Side-chain changes in a minibinder against an archaeal BrnT family toxin

Target toxin: MPDWKNIKLLYGDNTLDHIARHRVSLSEVHNVFDGFFIPYRINVNGALRYFVLGESYGRVLVVILEPSGTNEMLLITAFDAPDSKKKLYRGKLKSE

Starting binder, 83 residues: DSESRFSEEIIRLVIRVLRRLGFRVISRRRGRDSLTLTVRDLNSENGEVGVVKIAWLDDPDGLIIFGEDNDVLAVIDLDEVRR

The two are predicted to dock like this:
């Protein structure tokens, strides 16, 4: 189980260009992990990834991560959460 | 339960979503916990062939469609689709 408070994000320029196509900055990704977020474990053809719901100043985001070492996470992509996931996140936040 | 988490109903739904996005499914490979579809990108100039991978998101029930180069093509909420 990852230590989510001490994760290290790994990324290259291609990844930053990719999330920029979704209008998401690296600082917005970092903001997700500075606040309330909900990681979901997903299996992509045998490979473990995380689907993380969080926010940057009210902007609800999905961040997709792949573990690559002890508490190291490869940033795969990030994008605006679809409406159903925004509702889920906000409901969980209210119960927080 | 059955051999695969990806029932024929789920696969048909994924195919329908991909068709709306301009992808035609050519073939499929289904394992117990995996689903891979070979697709033709009808939006591309030459009908380029690619691979998409489908993952479950268990809370709430949903599917994530991963395209080429780690792109996410769709996030499907099964609770809304099944209303």

The site centred on target strands bearing Tyr40, Ile42, Val44, Phe51, Ile64 and Phe79, bordered by the Asn45 loop and by helices carrying His18, Ser84, Lys85 and Leu88. The binder met it mainly with strands and their connecting loops. All structures and binding changes were computed, not measured. Each mutant of the binder was compared with the template, the best design up to that point.

The first mutation, Leu57Met, replaced a strand residue lying against target Tyr40, Phe51 and Lys85. It was predicted to improve binding and became the template. Methionine kept the aromatic partners and exchanged Lys85 for Ile42, while binder Leu35 gained a backbone hydrogen bond to target Asn45. An unbranched, flexible chain may fit this hydrophobic patch better.

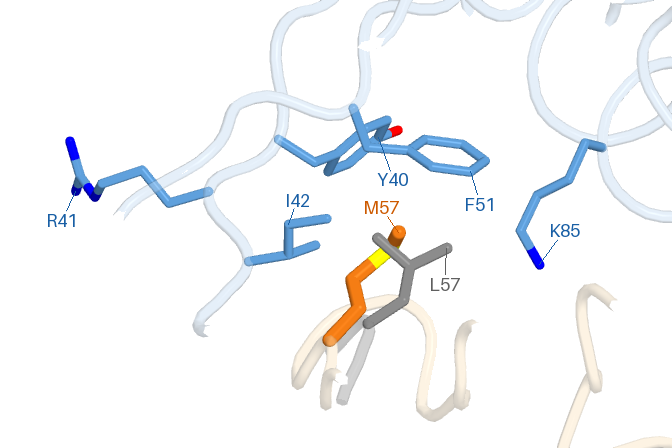
Leu57Met near target Tyr40, Ile42, Phe51 and Lys85, with the old side chain gray, the new one orange and target residues blue. Each close-up shows one of several predicted models, with close polar atoms joined by dashes; the text goes by what most predictions agree on, which may be fewer bonds.

Asp33Glu + Ala55Asp + Phe66Trp + Asp77Ser altered two lightly engaged aspartates, along with Ala55 and Phe66, which both touched target Ile42 and Val44. The mutant ranked far lower, with no reliable placement on the target. A charge beside nonpolar residues was a plausible cause, though no mutation was isolated.

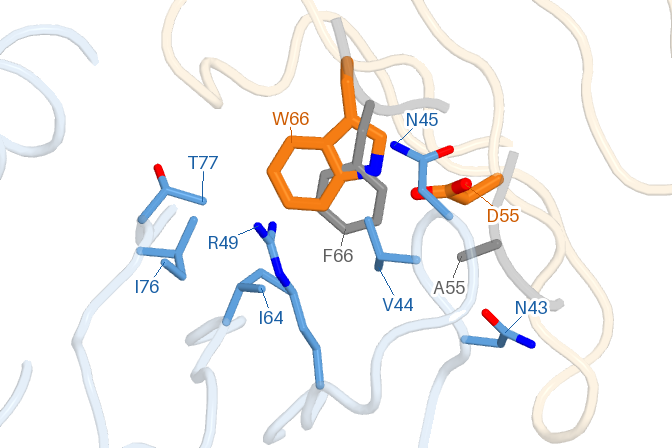
Phe66Trp and Ala55Asp near target Val44, Arg49 and Ile64.

In Asp33Asn + Pro60Ile + Asp77Pro + Glu80Met, only the loop residue Pro60 had substantial contacts, with target Tyr40 and Leu88. The combination was predicted to be severely damaging, and its docking was uncertain. Removing one proline and adding another in a strand may have disturbed the backbone.

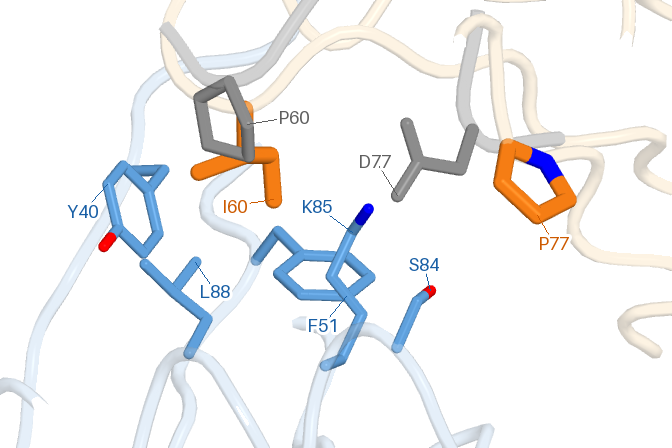
Pro60Ile and Asp77Pro near target Tyr40, Ser84, Lys85 and Leu88.

Ala55Thr enlarged the strand residue facing target Ile42 and Val44. Predicted binding fell sharply, and no dependable complex emerged. Even a small branched side chain apparently lacked room here, which could also account for the earlier mutant containing Ala55Asp.

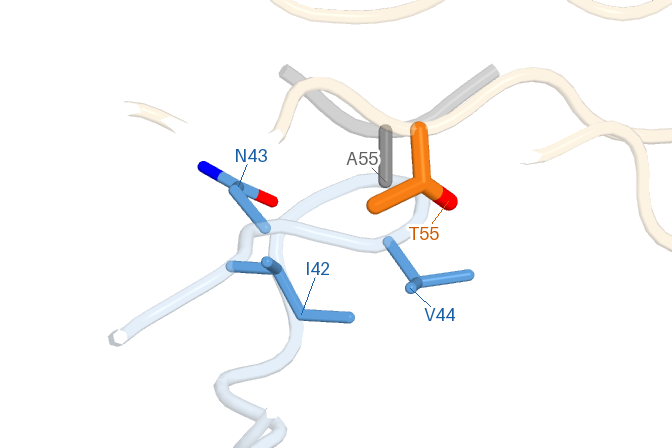
Ala55Thr beside target Ile42, Asn43 and Val44.

Ile54His changed the neighbouring residue, which only grazed target Asn43 and Asn45. It was predicted to be highly deleterious and left the binding mode unresolved. Since strand side chains alternate in direction, Ile54 may support the binder's own core, where a polar ring would fit poorly.

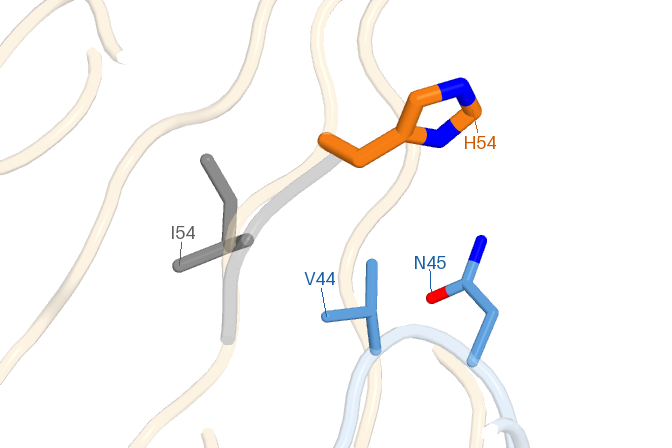
Ile54His laid onto the template's pose, near target Val44 and Asn45.

Ser34Phe + Ala55Gln + Phe66Trp + Asp77Glu enlarged Ser34, against target Asn45, both Ala55 and Phe66, against target Ile42 and Val44, and the peripheral Asp77. This mutant ranked much lower and could not be placed with confidence. Crowding at position 55 might have sufficed, although the other mutations may have contributed.

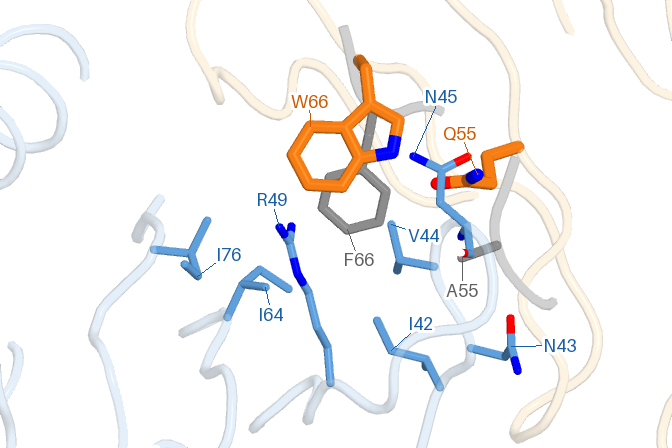
Phe66Trp and Ala55Gln near target Ile42, Val44 and Ile64.

Leu63Val shortened a strand residue that had no consistent target partner. It was predicted to be neutral and was not retained. Valine likewise stayed clear of the target and presumably preserved the fold.

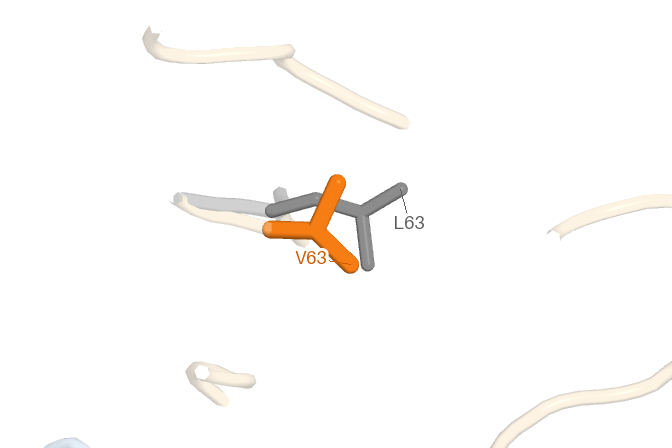
Leu63Val, with no target residue close enough to draw.

Ser34Thr + Leu35Glu + Asp59Asn + Asp71Ser involved Ser34 and Leu35 at target Asn45, Asp59 at the fringe of target Tyr40, and Asp71 against target His18. Together they were predicted to impair binding greatly, leaving no trustworthy pose. Leu35 had bonded through its backbone, so glutamate may have acted by unsettling the strand, but the cause remained unassigned.

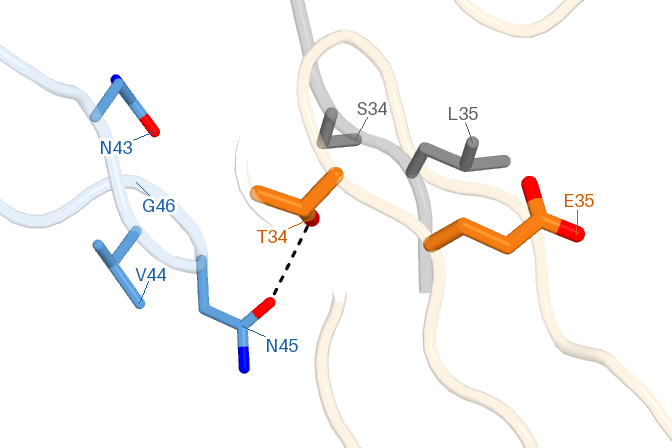
Ser34Thr and Leu35Glu near target Asn43, Val44, Asn45 and Gly46.

Asp71Tyr put an aromatic ring in place of the carboxylate beside target His18. Predicted binding diminished markedly. Tyrosine lay against target Arg21 and His22 instead, and binder Ala55 and Val75 lost target Ile42 and Phe51, respectively. The bulky ring seemingly shifted the binder at the expense of central packing.

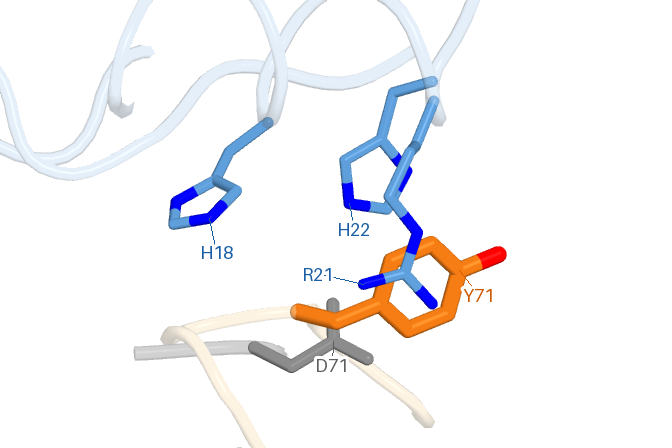
Asp71Tyr near target His18, Arg21 and His22.

Pro60Met replaced the rigid loop residue resting on target Tyr40 and Leu88. It ranked far below the template. Methionine additionally reached target Phe51 and Lys85, but binder Ile64 lost target Ile42 and binder Val75 lost target Phe51. The longer chain may have displaced its neighbours, or the loop may have needed proline's stiffness.

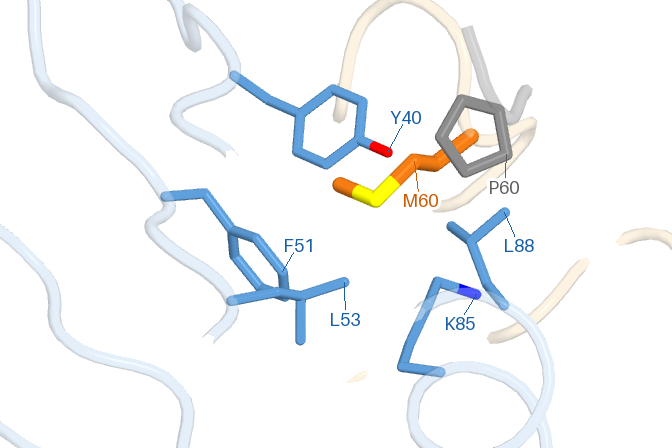
Pro60Met near target Tyr40, Phe51, Lys85 and Leu88.

Asp61Glu lengthened a loop residue without steady target contacts. It was predicted to be advantageous and joined Met57 in the template. Glutamate found no regular partner either, so the contacts did not explain the gain.

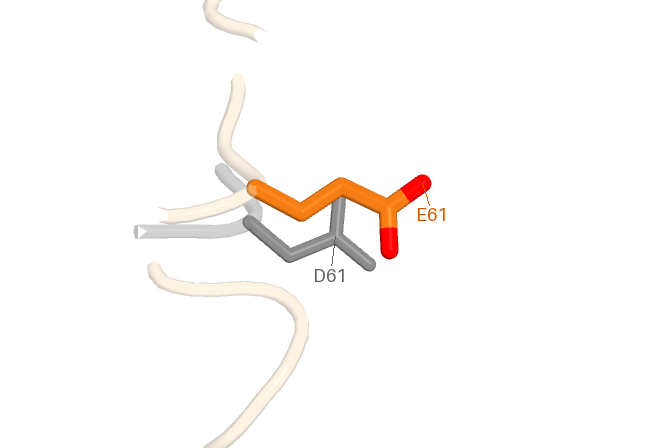
Asp61Glu, with no target residue within drawing range.

Ala55Tyr + Pro60Phe + Val75Phe + Glu80Gln altered the peripheral Glu80 and installed rings at three packed positions: 55 against target Ile42 and Val44, 60 against target Tyr40 and Leu88, and 75 against target Phe51, Phe79 and Pro82. The predicted damage was severe, and no convincing complex formed. The rings probably overfilled the interface.

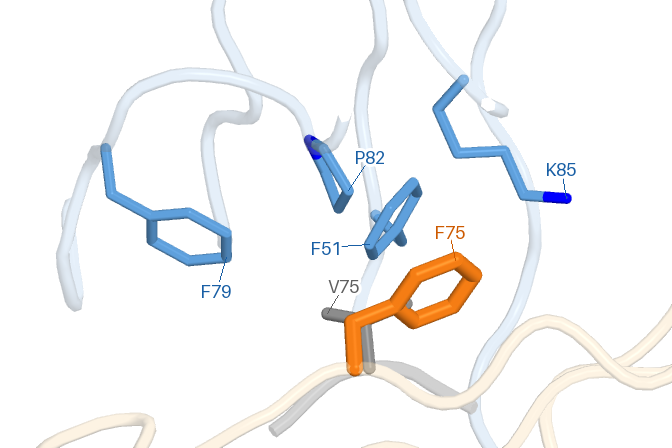
Val75Phe near target Phe51, Phe79, Pro82 and Lys85.

Lys53Leu + Met57Trp + Phe66Tyr + Val72Tyr changed residues covering the target's hydrophobic face, from Tyr40 and Val44 across to Phe79. The mutant ranked far lower. Trp57 extended to target Val62 and Lys85, and Tyr72 to target His22, but binder Ser34 and Leu35 let go of target Asn45. The combined bulk may have pried that edge away.

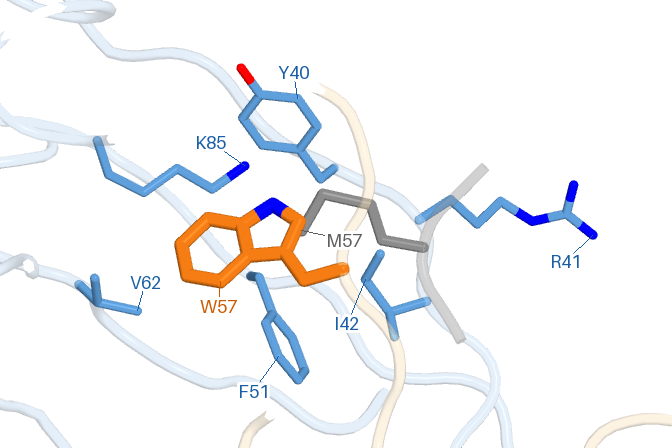
Met57Trp near target Tyr40, Ile42, Phe51, Val62 and Lys85.

Val75Met lengthened the strand residue nestled among target Phe51, Phe79 and Pro82. It was predicted to diminish binding substantially. Those partners remained and binder Asp71 gained a hydrogen bond to target His18, but binder Asp77 lost a salt bridge to target Lys85. Compact valine probably let this strand sit closer.

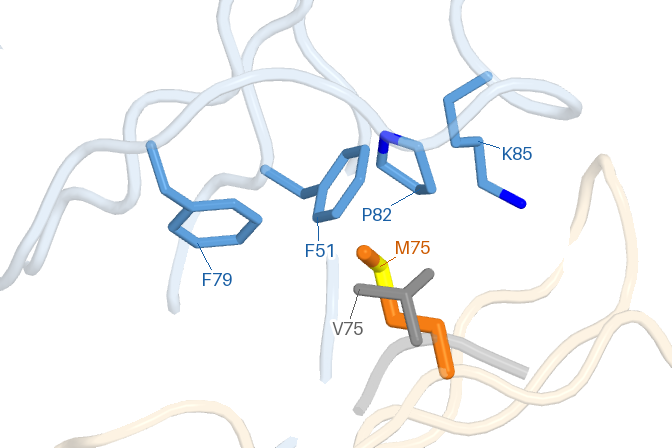
Val75Met among target Phe51, Phe79, Pro82 and Lys85.

Asp33Thr + Ile54Val + Asp59Tyr + Glu80Gly affected residues that merely brushed the target, near Asn43, Asn45, Tyr40 and Ser84. The set was predicted to impair binding. Tyr59 settled against target Tyr40, but binder Lys53 approached the similarly charged target Arg49. That repulsion, or a helix weakened by glycine, might have contributed.

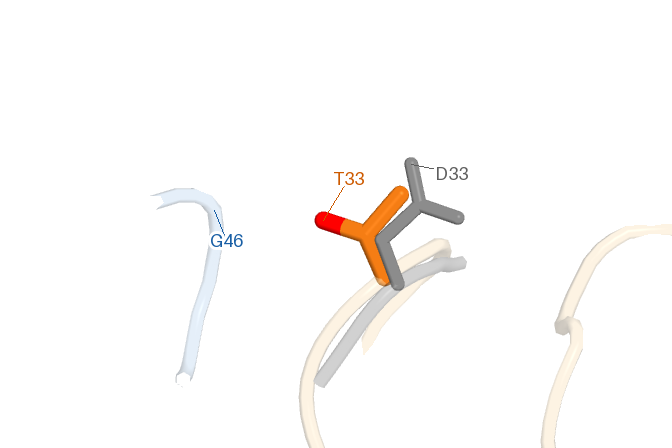
Asp33Thr near target Gly46.

Glu45Pro + Lys53Arg + Ala55Gly + Trp56Tyr changed a loop residue away from the target and three strand residues. Lys53 had touched target Val44, Ala55 had touched target Ile42 and Val44, and Trp56 had formed a backbone-to-backbone hydrogen bond with target Asn43. The combination was predicted to boost binding and became the template. Tyr56 kept the backbone bond, Gly55 made only glancing contact, and Arg53 lay near target Arg49 despite their like charges. Glycine may have let the strands approach more closely, consistent with the results for larger residues there, but no single mutation could be credited.

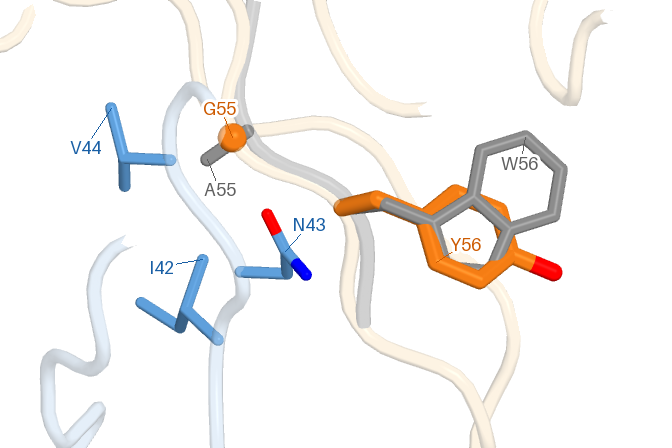
Trp56Tyr and Ala55Gly beside target Ile42, Asn43 and Val44.

Met57Glu introduced a charge where methionine now lay against target Tyr40 and Phe51. It was predicted to be strongly deleterious. Glutamate formed a salt bridge with target Lys85 but left Phe51, and binder Asp77 lost its own bridge to that lysine. One ion pair apparently replaced another while hydrophobic packing was sacrificed.

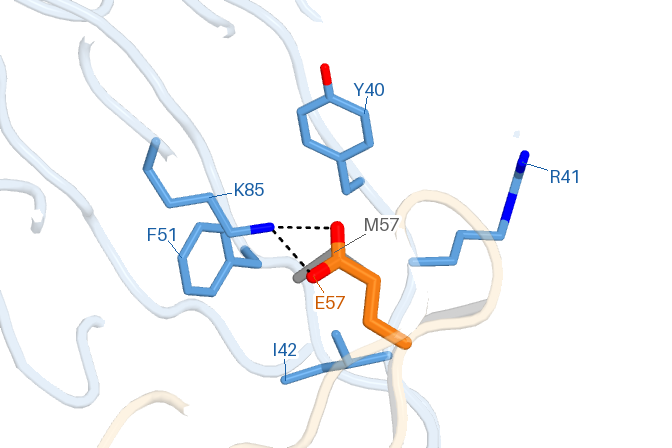
Met57Glu near target Tyr40, Ile42, Phe51 and Lys85.

The best design therefore carried Glu45Pro + Lys53Arg + Ala55Gly + Trp56Tyr + Leu57Met + Asp61Glu. It ranked far above the starting binder and had a confidently predicted interface.

Final binder: DSESRFSEEIIRLVIRVLRRLGFRVISRRRGRDSLTLTVRDLNSPNGEVGVVRIGYMDDPEGLIIFGEDNDVLAVIDLDEVRR

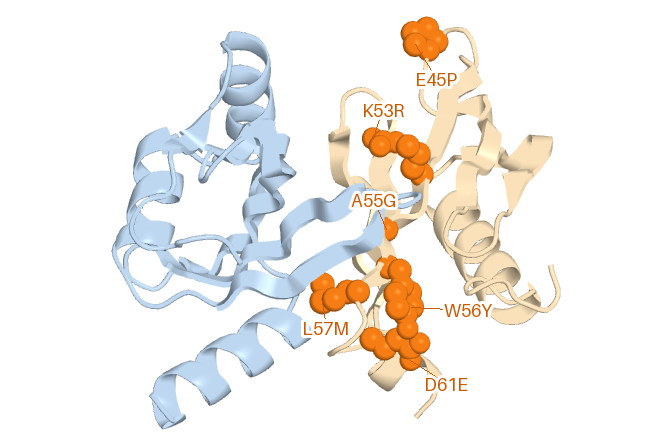
The final complex, with the target pale blue, the binder pale orange and side chains differing from the start shown as orange spheres.

The predictions favored closely fitted nonpolar side chains over the target's hydrophobic face. Binder Met57 and Pro60 covered target Tyr40, Phe51 and Leu88; binder Ile64 and Phe66 covered target Ile42, Phe51, Val44 and Ile64; and binder Val72 and Val75 met target Phe79. Position 55 suited glycine or alanine, beside the backbone bond from position 56 to target Asn43. Polar contacts framed this centre, joining binder Leu35's backbone and Thr36 to target Asn45, binder Asn70 to target Arg49, binder Asp71 to target His18, and binder Asp77 to target Ser84 and Lys85. The predictions disfavored anything larger than alanine at 55, histidine at 54, a negative charge at 57 and added bulk at 60, 71 or 75, even where the new side chain reached more of the target.